# Nanobody mutations against an RNA-binding S4 domain-containing protein

Target, RNA-binding S4 domain-containing protein: MAHPDGAASDVPIRDASIRLGQFLKLAGLIDSGADAKSVISDGLVRVNGDVETRRGRQLRGGDVVVFDGRGARVTAG

Starting nanobody (VHH), numbered sequentially along the chain: QVQLVESGGGLVQPGRSLRLSCAASGYPLRLGGAAWYRQAPGKQRELVASIDAGGTIEYADSVKGRFTISRDNGKNTVYLQMNSLKPEDTAVYYCNVGREEYWGQGTQVTVSS

Backbone model:
Amino acid sequence: MAHPDGAASDVPIRDASIRLGQFLKLAGLIDSGADAKSVISDGLVRVNGDVETRRGRQLRGGDVVVFDGRGARVTAG
Amino acid sequence: QVQLVESGGGLVQPGRSLRLSCAASGYPLRLGGAAWYRQAPGKQRELVASIDAGGTIEYADSVKGRFTISRDNGKNTVYLQMNSLKPEDTAVYYCNVGREEYWGQGTQVTVSS
């Protein structure tokens, strides 16, 4: 099932990159780092349309993360 | 892997109540939303009730005041309390999470004299 074509919220990061698990929390898609490990390892998170199971995946400006149909795009801070 | 198991359907008389349950595994309901859809024979599947990740609830007009969606995050389960059932509520009811991505097998609700 395709996600709705909606505005992914822009979420600025301070550095050139951020780990996926940290970004999920920064973007408000999850509550805690323990949640990040679980939802990522269970295959519930997509990066640029593809399922990502590595919590440590590095994200850079332009990358789009989706969980539960909610999207967040990494932007420069 | 996400699995959704609905229960609580059945045959009841008009005016009676049923409570549907959907036990989710592999999907944390406290972080994501859930919804109930239904499909009557020959009709398209329609949204009945939804609760989003932030707790905002929506109902179809045809069920407002009679149905209540709720969730128990500790049991990772979403419910649909269906009161004052009418023959028009007869349908297969489906649990959905992930904004239409994951579906249960459905549970039949039949309201008949």
């Amino acid at each position: 099932m395709a996600h709705p074509d909606g505005a992914a919220s822009d979420v600025p990061i301070r550095d050139a990159s951020i780990r996926l698990g940290q970004f999920l929390k920064l973007a408000g898609l999850i509550d805690s780092g323990a949640d990040a490990k679980s939802v990522i390892s269970d295959g519930l998170v997509r990066v640029n349309g593809d399922v990502e199971t590595r919590r440590g995946r590095q994200l850079r400006g332009g990358d789009v993360v989706v969980f539960d149909g909610r999207g967040a795009r990494v932007t420069a801070g | 892997q996400v699995q959704l198991v609905e229960s609580g359907g059945g045959l009841v008389q008009p005016g009676r109540s049923l409570r549907l349950s959907c036990a989710a595994s592999g999907y944390p309901l406290r972080l994501g939303g859930a919804a109930w859809y239904r499909q009557a024979p020959g009709k398209q599947r329609e949204l009945v009730a939804s609760i989003d990740a932030g707790g905002t609830i929506e109902y179809a007009d045809s069920v407002k005041g009679r149905f209540t969606i709720s969730r128990d995050n500790g049991k990772n389960t979403v419910y649909l309390q269906m009161n004052s059932l009418k023959p028009e509520d007869t349908a297969v009811y489906y649990c959905n999470v992930g904004r239409e991505e994951y579906w249960g097998q459905g549970t039949q609700v039949t309201v008949s004299s």

All structures and outcomes described here are computed predictions, and none has been measured experimentally.

## A34L and E100D

Variant A34L/E100D behaves in the model as a severely compromised binder. In the starting nanobody, Ala34 of CDR1 makes no stable target contact, and Glu100 of CDR3 only grazes target Met1. The mutant cannot be placed reliably on the target, and these sparse contacts do not explain why.

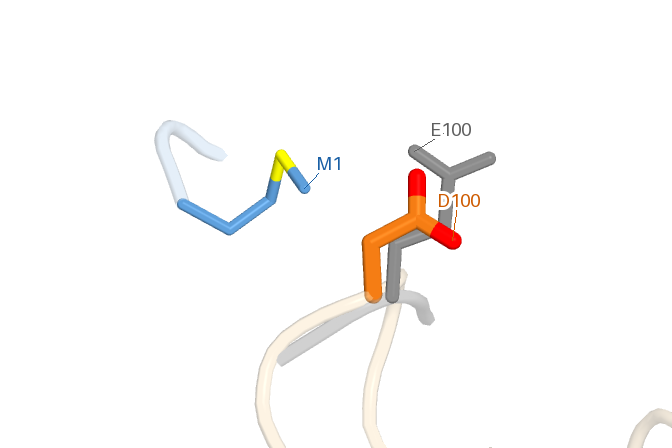
E100D near target Met1, overlaid on the parent's pose, with the old side chain gray, the new one orange and target residues blue. Here and below, any dashes link polar atoms that lie close in one sampled model; the text counts only contacts that most of the models share.

## G26T, R30K and Y102R

Computationally, the binder carrying G26T, R30K and Y102R binds far less favorably than the parent sequence. In the parent, Gly26 of CDR1 brushes target Asp42 and Leu44, Arg30 of CDR1 forms salt bridges with target Asp31 and Asp35, and Tyr102 of CDR3 rests against target Leu44. The mutant has no dependable pose. Lysine may bridge the aspartates less well than arginine's broad guanidinium group, and a charged residue at 102 may suit the leucine poorly, but neither effect is isolated.

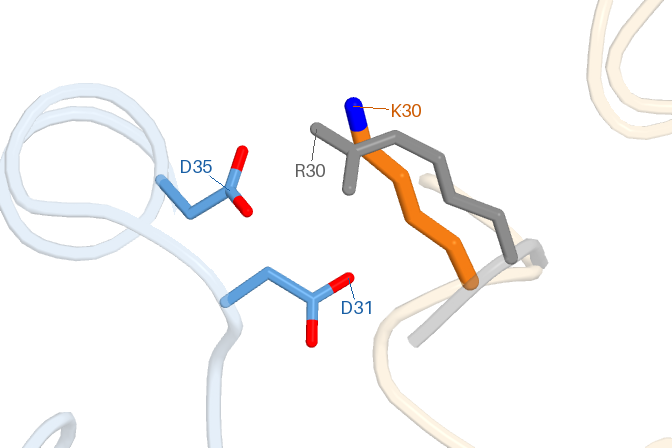
R30K with target Asp31 and Asp35, overlaid on the parent's pose.

## G26R, Y27F and E100W

Consider G26R, Y27F and E100W. Together they are predicted to help binding greatly, and this mutant becomes the parent sequence. Where glycine offered no side chain, Arg26 lies against Asp42 on a target helix and forms a salt bridge with it. Phe27 in CDR1 keeps the tyrosine's packing with target Leu44 and Asp68 but gives up its hydrogen bond to Asp68. Trp100 packs against target Met1. Added charge pairing and nonpolar contact are both plausible sources of the gain.

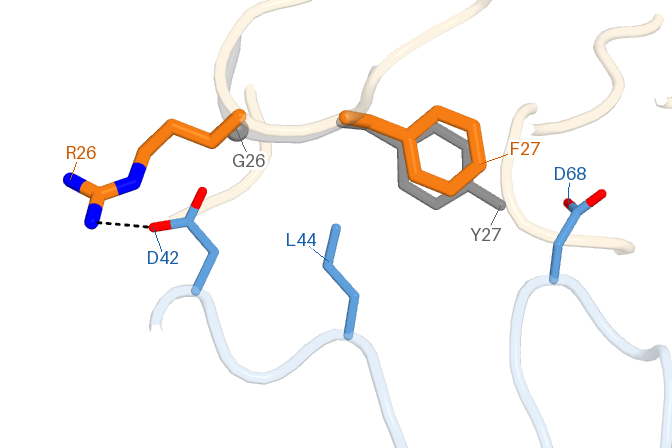
G26R and Y27F with target Asp42, Leu44 and Asp68.

## L31F and Y102H

With L31F and Y102H in place, the binder is predicted to fall far short of the parent sequence. Leu31 of CDR1 nestles among target Ile30, Asp31, Asp35 and Phe67, while its backbone hydrogen-bonds to target Arg70. No reliable pose emerges for the mutant. A rigid phenyl ring may fit that site poorly, or the smaller, more polar His102 may cover target Leu44 less well than tyrosine.

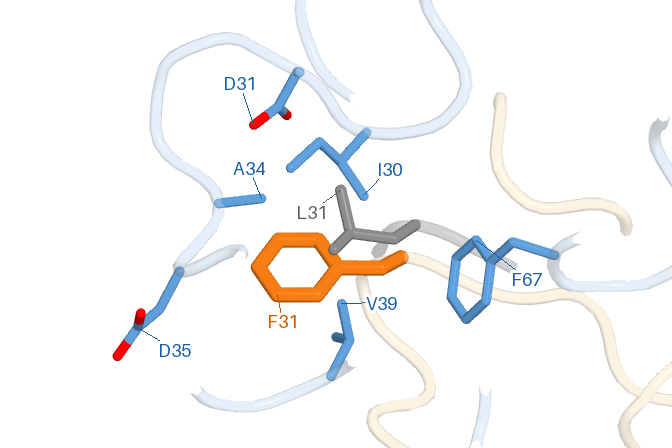
L31F among target Ile30, Asp31, Ala34, Asp35, Val39 and Phe67.

## G32Y and G33Y

Variant G32Y/G33Y is modelled as a much poorer binder. In CDR1, Gly32 only skims target Asp68 and Arg70, whereas Tyr32 packs against target Leu44, Phe67 and Asp68. Position 33 retains its backbone hydrogen bond to Asp68.

The pose shifts, however. Binder Arg26, Phe27 and Pro28 lose their packing with target Asp42, Asp68 and Val39, respectively. Binder Trp100 gains contact with target His3, but binder Arg99 now presses against the like-charged target Arg70. The added bulk seems to make its contacts at the expense of existing ones.

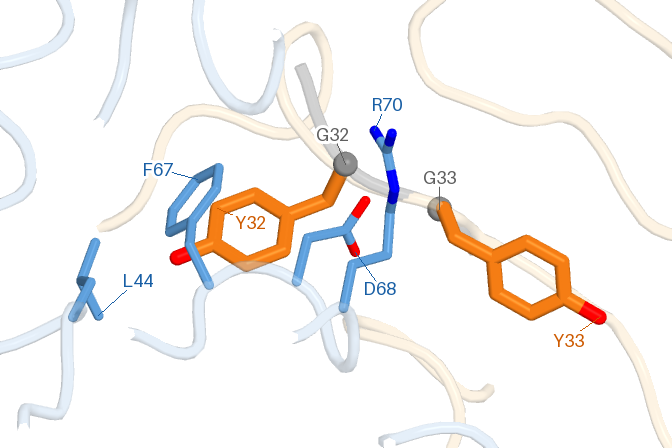
G32Y and G33Y with target Leu44, Phe67, Asp68 and Arg70.

## R26L, F27N and G98D

In the calculation, the binder carrying R26L, F27N and G98D compares very unfavorably with the parent sequence, and its placement is uncertain. Leu26 cannot form a salt bridge with target Asp42, and Asn27 lacks the ring that covers target Leu44. Gly98 of CDR3 lies at the edge of target Asp68 and Gly69, where an aspartate could add crowding and repulsion. Any of these may contribute.

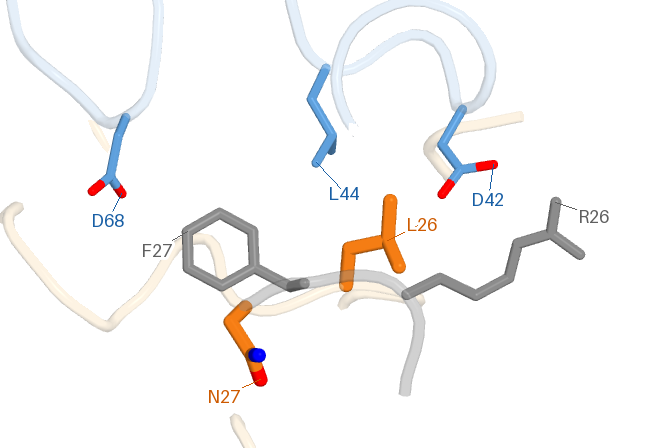
R26L and F27N with target Asp42, Leu44 and Asp68.

## G33Y and W100Y

The combination of G33Y and W100Y is predicted to help binding, and both mutations enter the parent sequence. Tyr33 preserves the backbone hydrogen bond to target Asp68, while Tyr100 packs against target His3 in place of the tryptophan's contact with Met1. The smaller ring may suit this N-terminal loop, although the gain cannot be assigned to either mutation. Since Tyr33 is tolerated here, Tyr32 is the likelier cause of the decline in G32Y/G33Y.

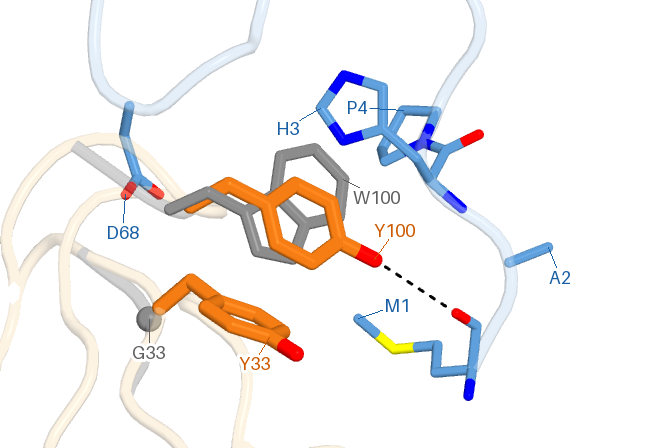
G33Y and W100Y with target Met1, Ala2, His3, Pro4 and Asp68.

## R26G, L31F and Y100N

With R26G, L31F and Y100N, the modelled binder substantially underperforms the parent sequence. Gly26 gives up the salt bridge to target Asp42, and Asn100 loses hold of target His3. Phe31 still meets target Phe67 and reaches target Ala34, but lacks the leucine's packing with Asp31 and Asp35 and its backbone hydrogen bond to Arg70. Binder Arg30 also loses its salt bridges, suggesting that the larger ring disturbs this stretch of CDR1.

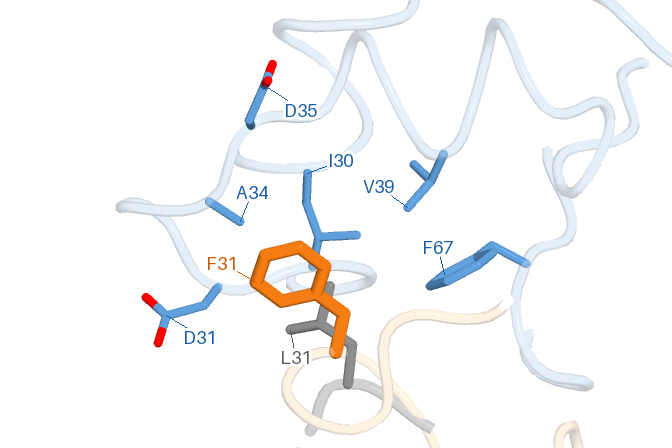
L31F with target Ile30, Asp31, Ala34, Asp35, Val39 and Phe67.

## Y33W, S50E and Y102W

Variant Y33W/S50E/Y102W behaves computationally as a weaker binder than the parent sequence. Trp33 keeps the backbone hydrogen bond to target Asp68, and Trp102 still rests on target Leu44. Neither serine nor glutamate at position 50 in CDR2 makes a lasting target contact. The contacts therefore leave the decline unexplained.

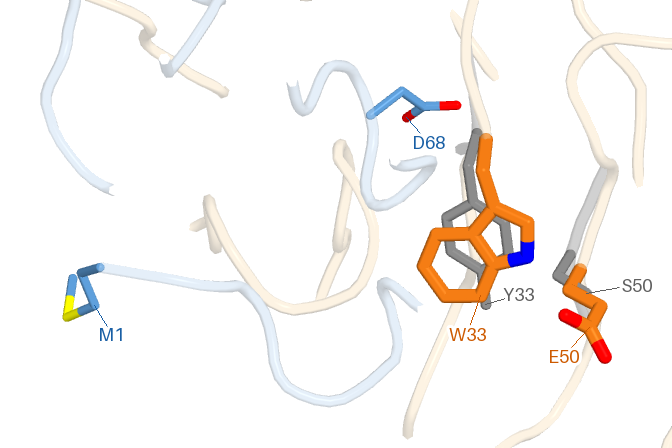
Y33W and S50E with target Met1 and Asp68.

## G32Y, G98K and Y100N

The binder carrying G32Y, G98K and Y100N is computed to bind far less favorably than the parent sequence, with no trustworthy pose. Both glycines lie at the margin of target Asp68, and Asn100 removes the ring that meets target His3. Lysine could in principle pair with the aspartate, but there may be too little room for large side chains at 32 or 98.

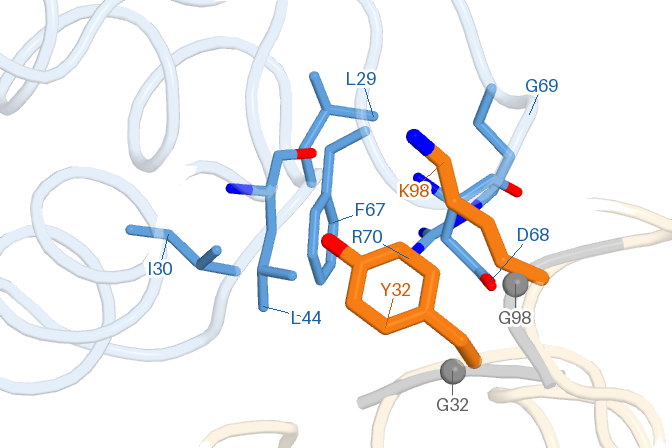
G32Y and G98K overlaid on the parent's pose, with target Leu29, Ile30, Leu44, Phe67, Asp68, Gly69 and Arg70.

## A53L and Y102W

Consider A53L with Y102W. The pair is predicted to hurt binding severely. Ala53 of CDR2 lightly touches target Asp68 and Arg70, and Leu53 only grazes Arg70. Trp102 maintains the packing with target Leu44. These small differences do not account for the drop, although Trp102 also appears in the weaker Y33W/S50E/Y102W mutant and may be unfavorable.

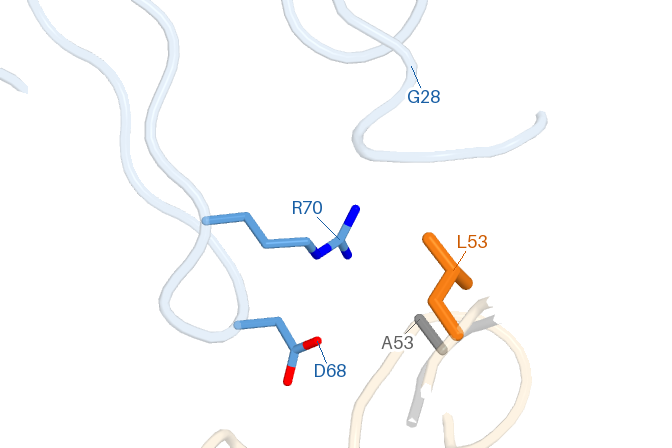
A53L with target Gly28, Asp68 and Arg70.

## Y33W, Y100F and Y102P

With Y33W, Y100F and Y102P in place, the binder is expected to trail the parent sequence by a wide margin. Trp33 retains the backbone hydrogen bond to target Asp68. Pro102 loses contact with target Leu44, and Phe100 packs there instead of against His3. Binder Phe27 gains contact with target Phe67, but binder Arg99 loses its packing with Asp68 and binder Glu101 its salt bridge to target Arg46. Proline's constrained backbone may be reshaping CDR3.

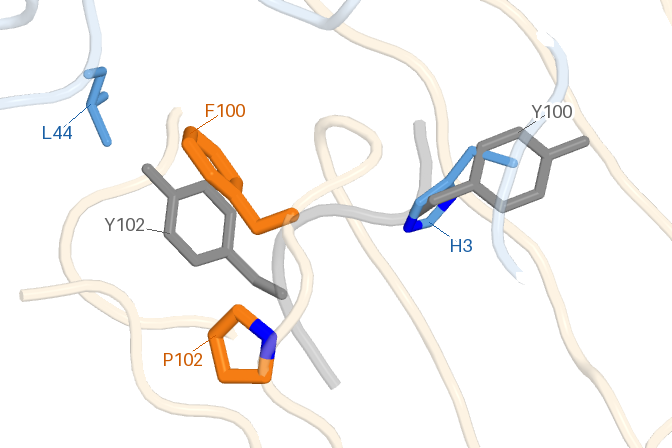
Y100F and Y102P with target His3 and Leu44, with the parent overlaid on the mutant's pose.

## R26G and F27Y

Variant R26G/F27Y is modelled as roughly equivalent to the parent sequence, which is retained. Gly26 loses the salt bridge to target Asp42, while Tyr27 stays on target Leu44 and adds packing and a hydrogen bond with Asp68. Binder Pro28 loses contact with target Val39, Arg30 its salt bridge to target Asp31, and Leu31 its hydrogen bond to target Arg70. The tyrosine may offset these losses. In this background, restoring both starting residues costs little, so Arg26 is not indispensable.

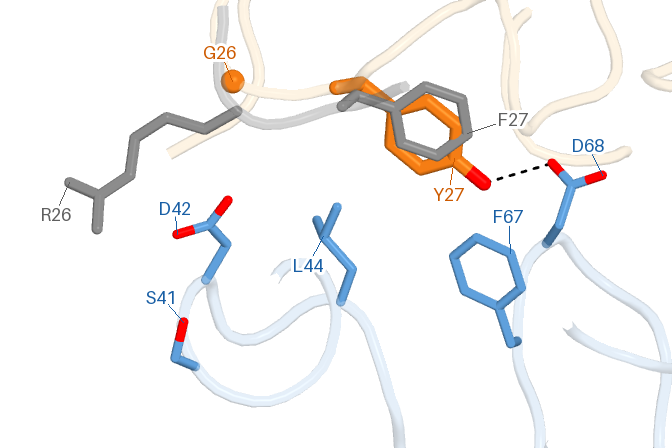
R26G and F27Y with target Ser41, Asp42, Leu44, Phe67 and Asp68.

## A53S and E101Q

Computationally, the binder carrying A53S and E101Q binds comparably to the parent sequence and does not replace it. Ser53, like alanine, only brushes target Asp68 and Arg70. Neutral Gln101 gives up the salt bridge to target Arg46 and lightly touches Asp68 and Gly69. That charge pair appears to contribute little, unless the serine compensates.

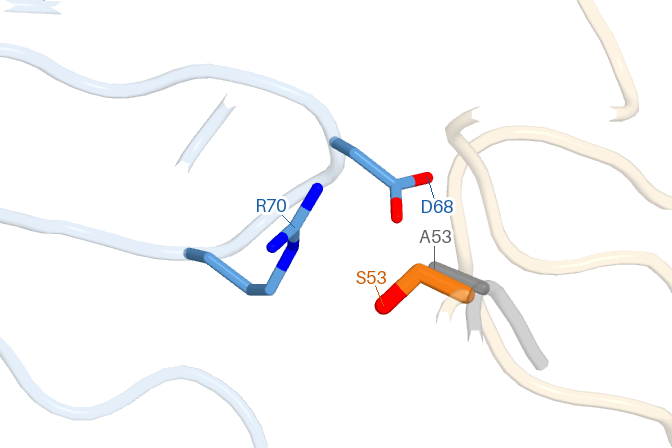
A53S with target Asp68 and Arg70.

## R26F and F27V

Taken together, R26F and F27V are predicted to hurt binding greatly, and the mutant finds no convincing pose. Phe26 sets a bulky nonpolar ring where arginine paired with target Asp42, and the short Val27 may fail to cover target Leu44. Because glycine at 26 is tolerated alongside Tyr27, the missing salt bridge alone is an unlikely explanation.

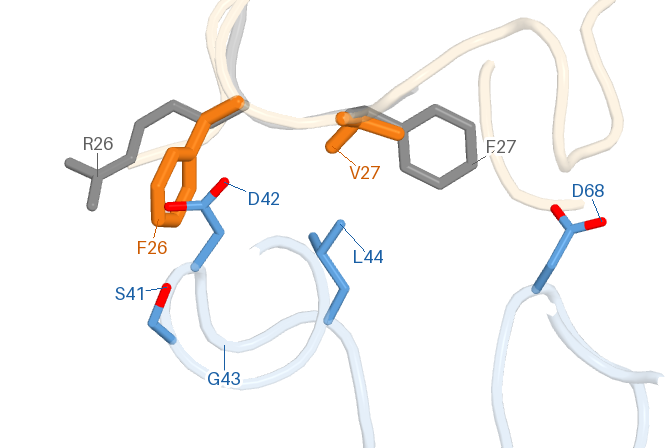
R26F and F27V overlaid on the parent's pose, with target Ser41, Asp42, Gly43, Leu44 and Asp68.

## R26K, Y33D and G98T

With R26K, Y33D and G98T, the predicted binding falls well below that of the parent sequence, and the pose is unresolved. Lys26 conserves the charge that pairs with target Asp42. Asp33, however, brings a negative charge to a position whose backbone bonds to target Asp68, and Thr98 adds a branched side chain beside Asp68 and Gly69. Repulsion or crowding at this loop is plausible.

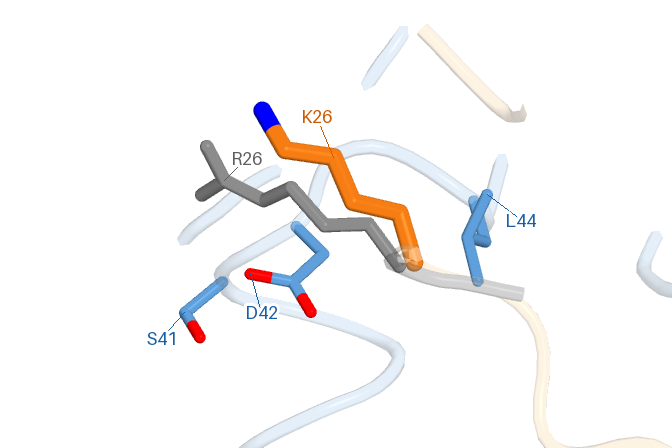
R26K with target Ser41, Asp42 and Leu44.

## F27Y and Y100L

Variant F27Y/Y100L behaves in the model much like the parent sequence, which is kept. Tyr27 packs against target Leu44 and hydrogen-bonds to Asp68, whereas Leu100 makes no persistent target contact. Either the His3 contact is worth little or the new hydrogen bond balances its loss.

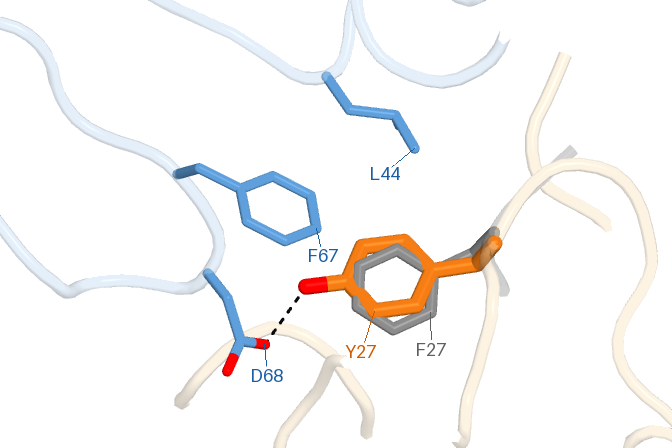
F27Y with target Leu44, Phe67 and Asp68.

## R30T, E58V and Y100T

The binder carrying R30T, E58V and Y100T is computed to bind much less favorably than the parent sequence. Thr30 loses the salt bridges to target Asp31 and Asp35, and Thr100 no longer reaches target His3. Position 58 in CDR2 has no stable target contact before or after. Binder Pro28 also releases target Val39, and Leu31 loses its packing with Asp35 and its hydrogen bond to Arg70. Since the His3 contact is dispensable in F27Y/Y100L, the loss of Arg30 is the likelier cause.

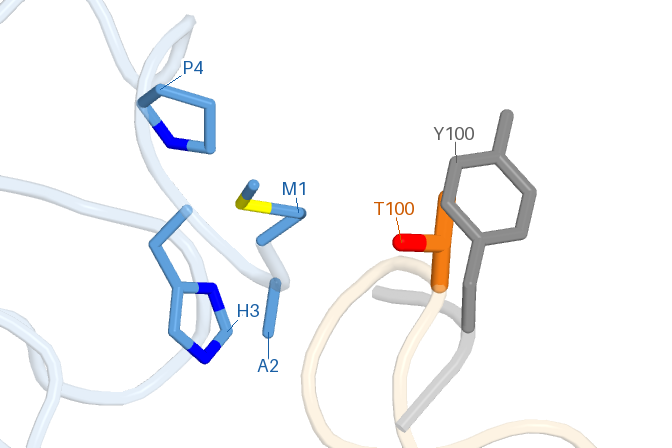
Y100T with target Met1, Ala2, His3 and Pro4.

## The resulting design

The best design carries G26R, Y27F, G33Y and E100Y relative to the start. It is predicted to bind far better than the starting nanobody, with moderate confidence in the modelled interface.

Its sequence is: QVQLVESGGGLVQPGRSLRLSCAASRFPLRLGYAAWYRQAPGKQRELVASIDAGGTIEYADSVKGRFTISRDNGKNTVYLQMNSLKPEDTAVYYCNVGRYEYWGQGTQVTVSS

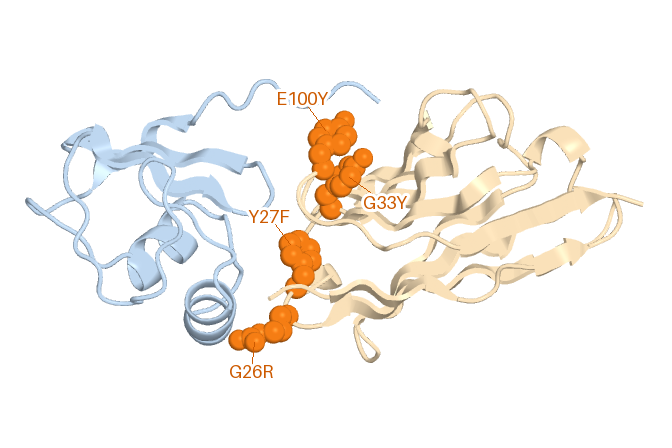
The whole complex, with the target pale blue, the binder pale orange and side chains that differ from the start as orange spheres.

## What the target wants from a binder

The predictions favor an interface carried mainly by CDR1, although every mutant combines mutations and single-position preferences remain inferences. Binder Arg30 pairs with target Asp31 and Asp35, and Leu31 fits between those residues and target Phe67 while its backbone bonds to Arg70. Binder Pro28 rests on target Val39. Target Leu44 is best covered by phenylalanine or tyrosine at binder position 27 and tyrosine at 102.

Around target Asp68 and Gly69, the models favor glycine at binder positions 32 and 98, a small residue at 53, and tyrosine at 33 with its backbone hydrogen bond intact. Binder Arg99 packs against this loop and bonds to the Asp68 backbone. Arg26 with target Asp42, Tyr100 with target His3 and Glu101 with target Arg46 provide contacts that appear more expendable.

The predictions argue against replacing binder Arg30 or Tyr102, enlarging Leu31, removing the ring at 27, and placing bulky or acidic side chains close to target Asp68.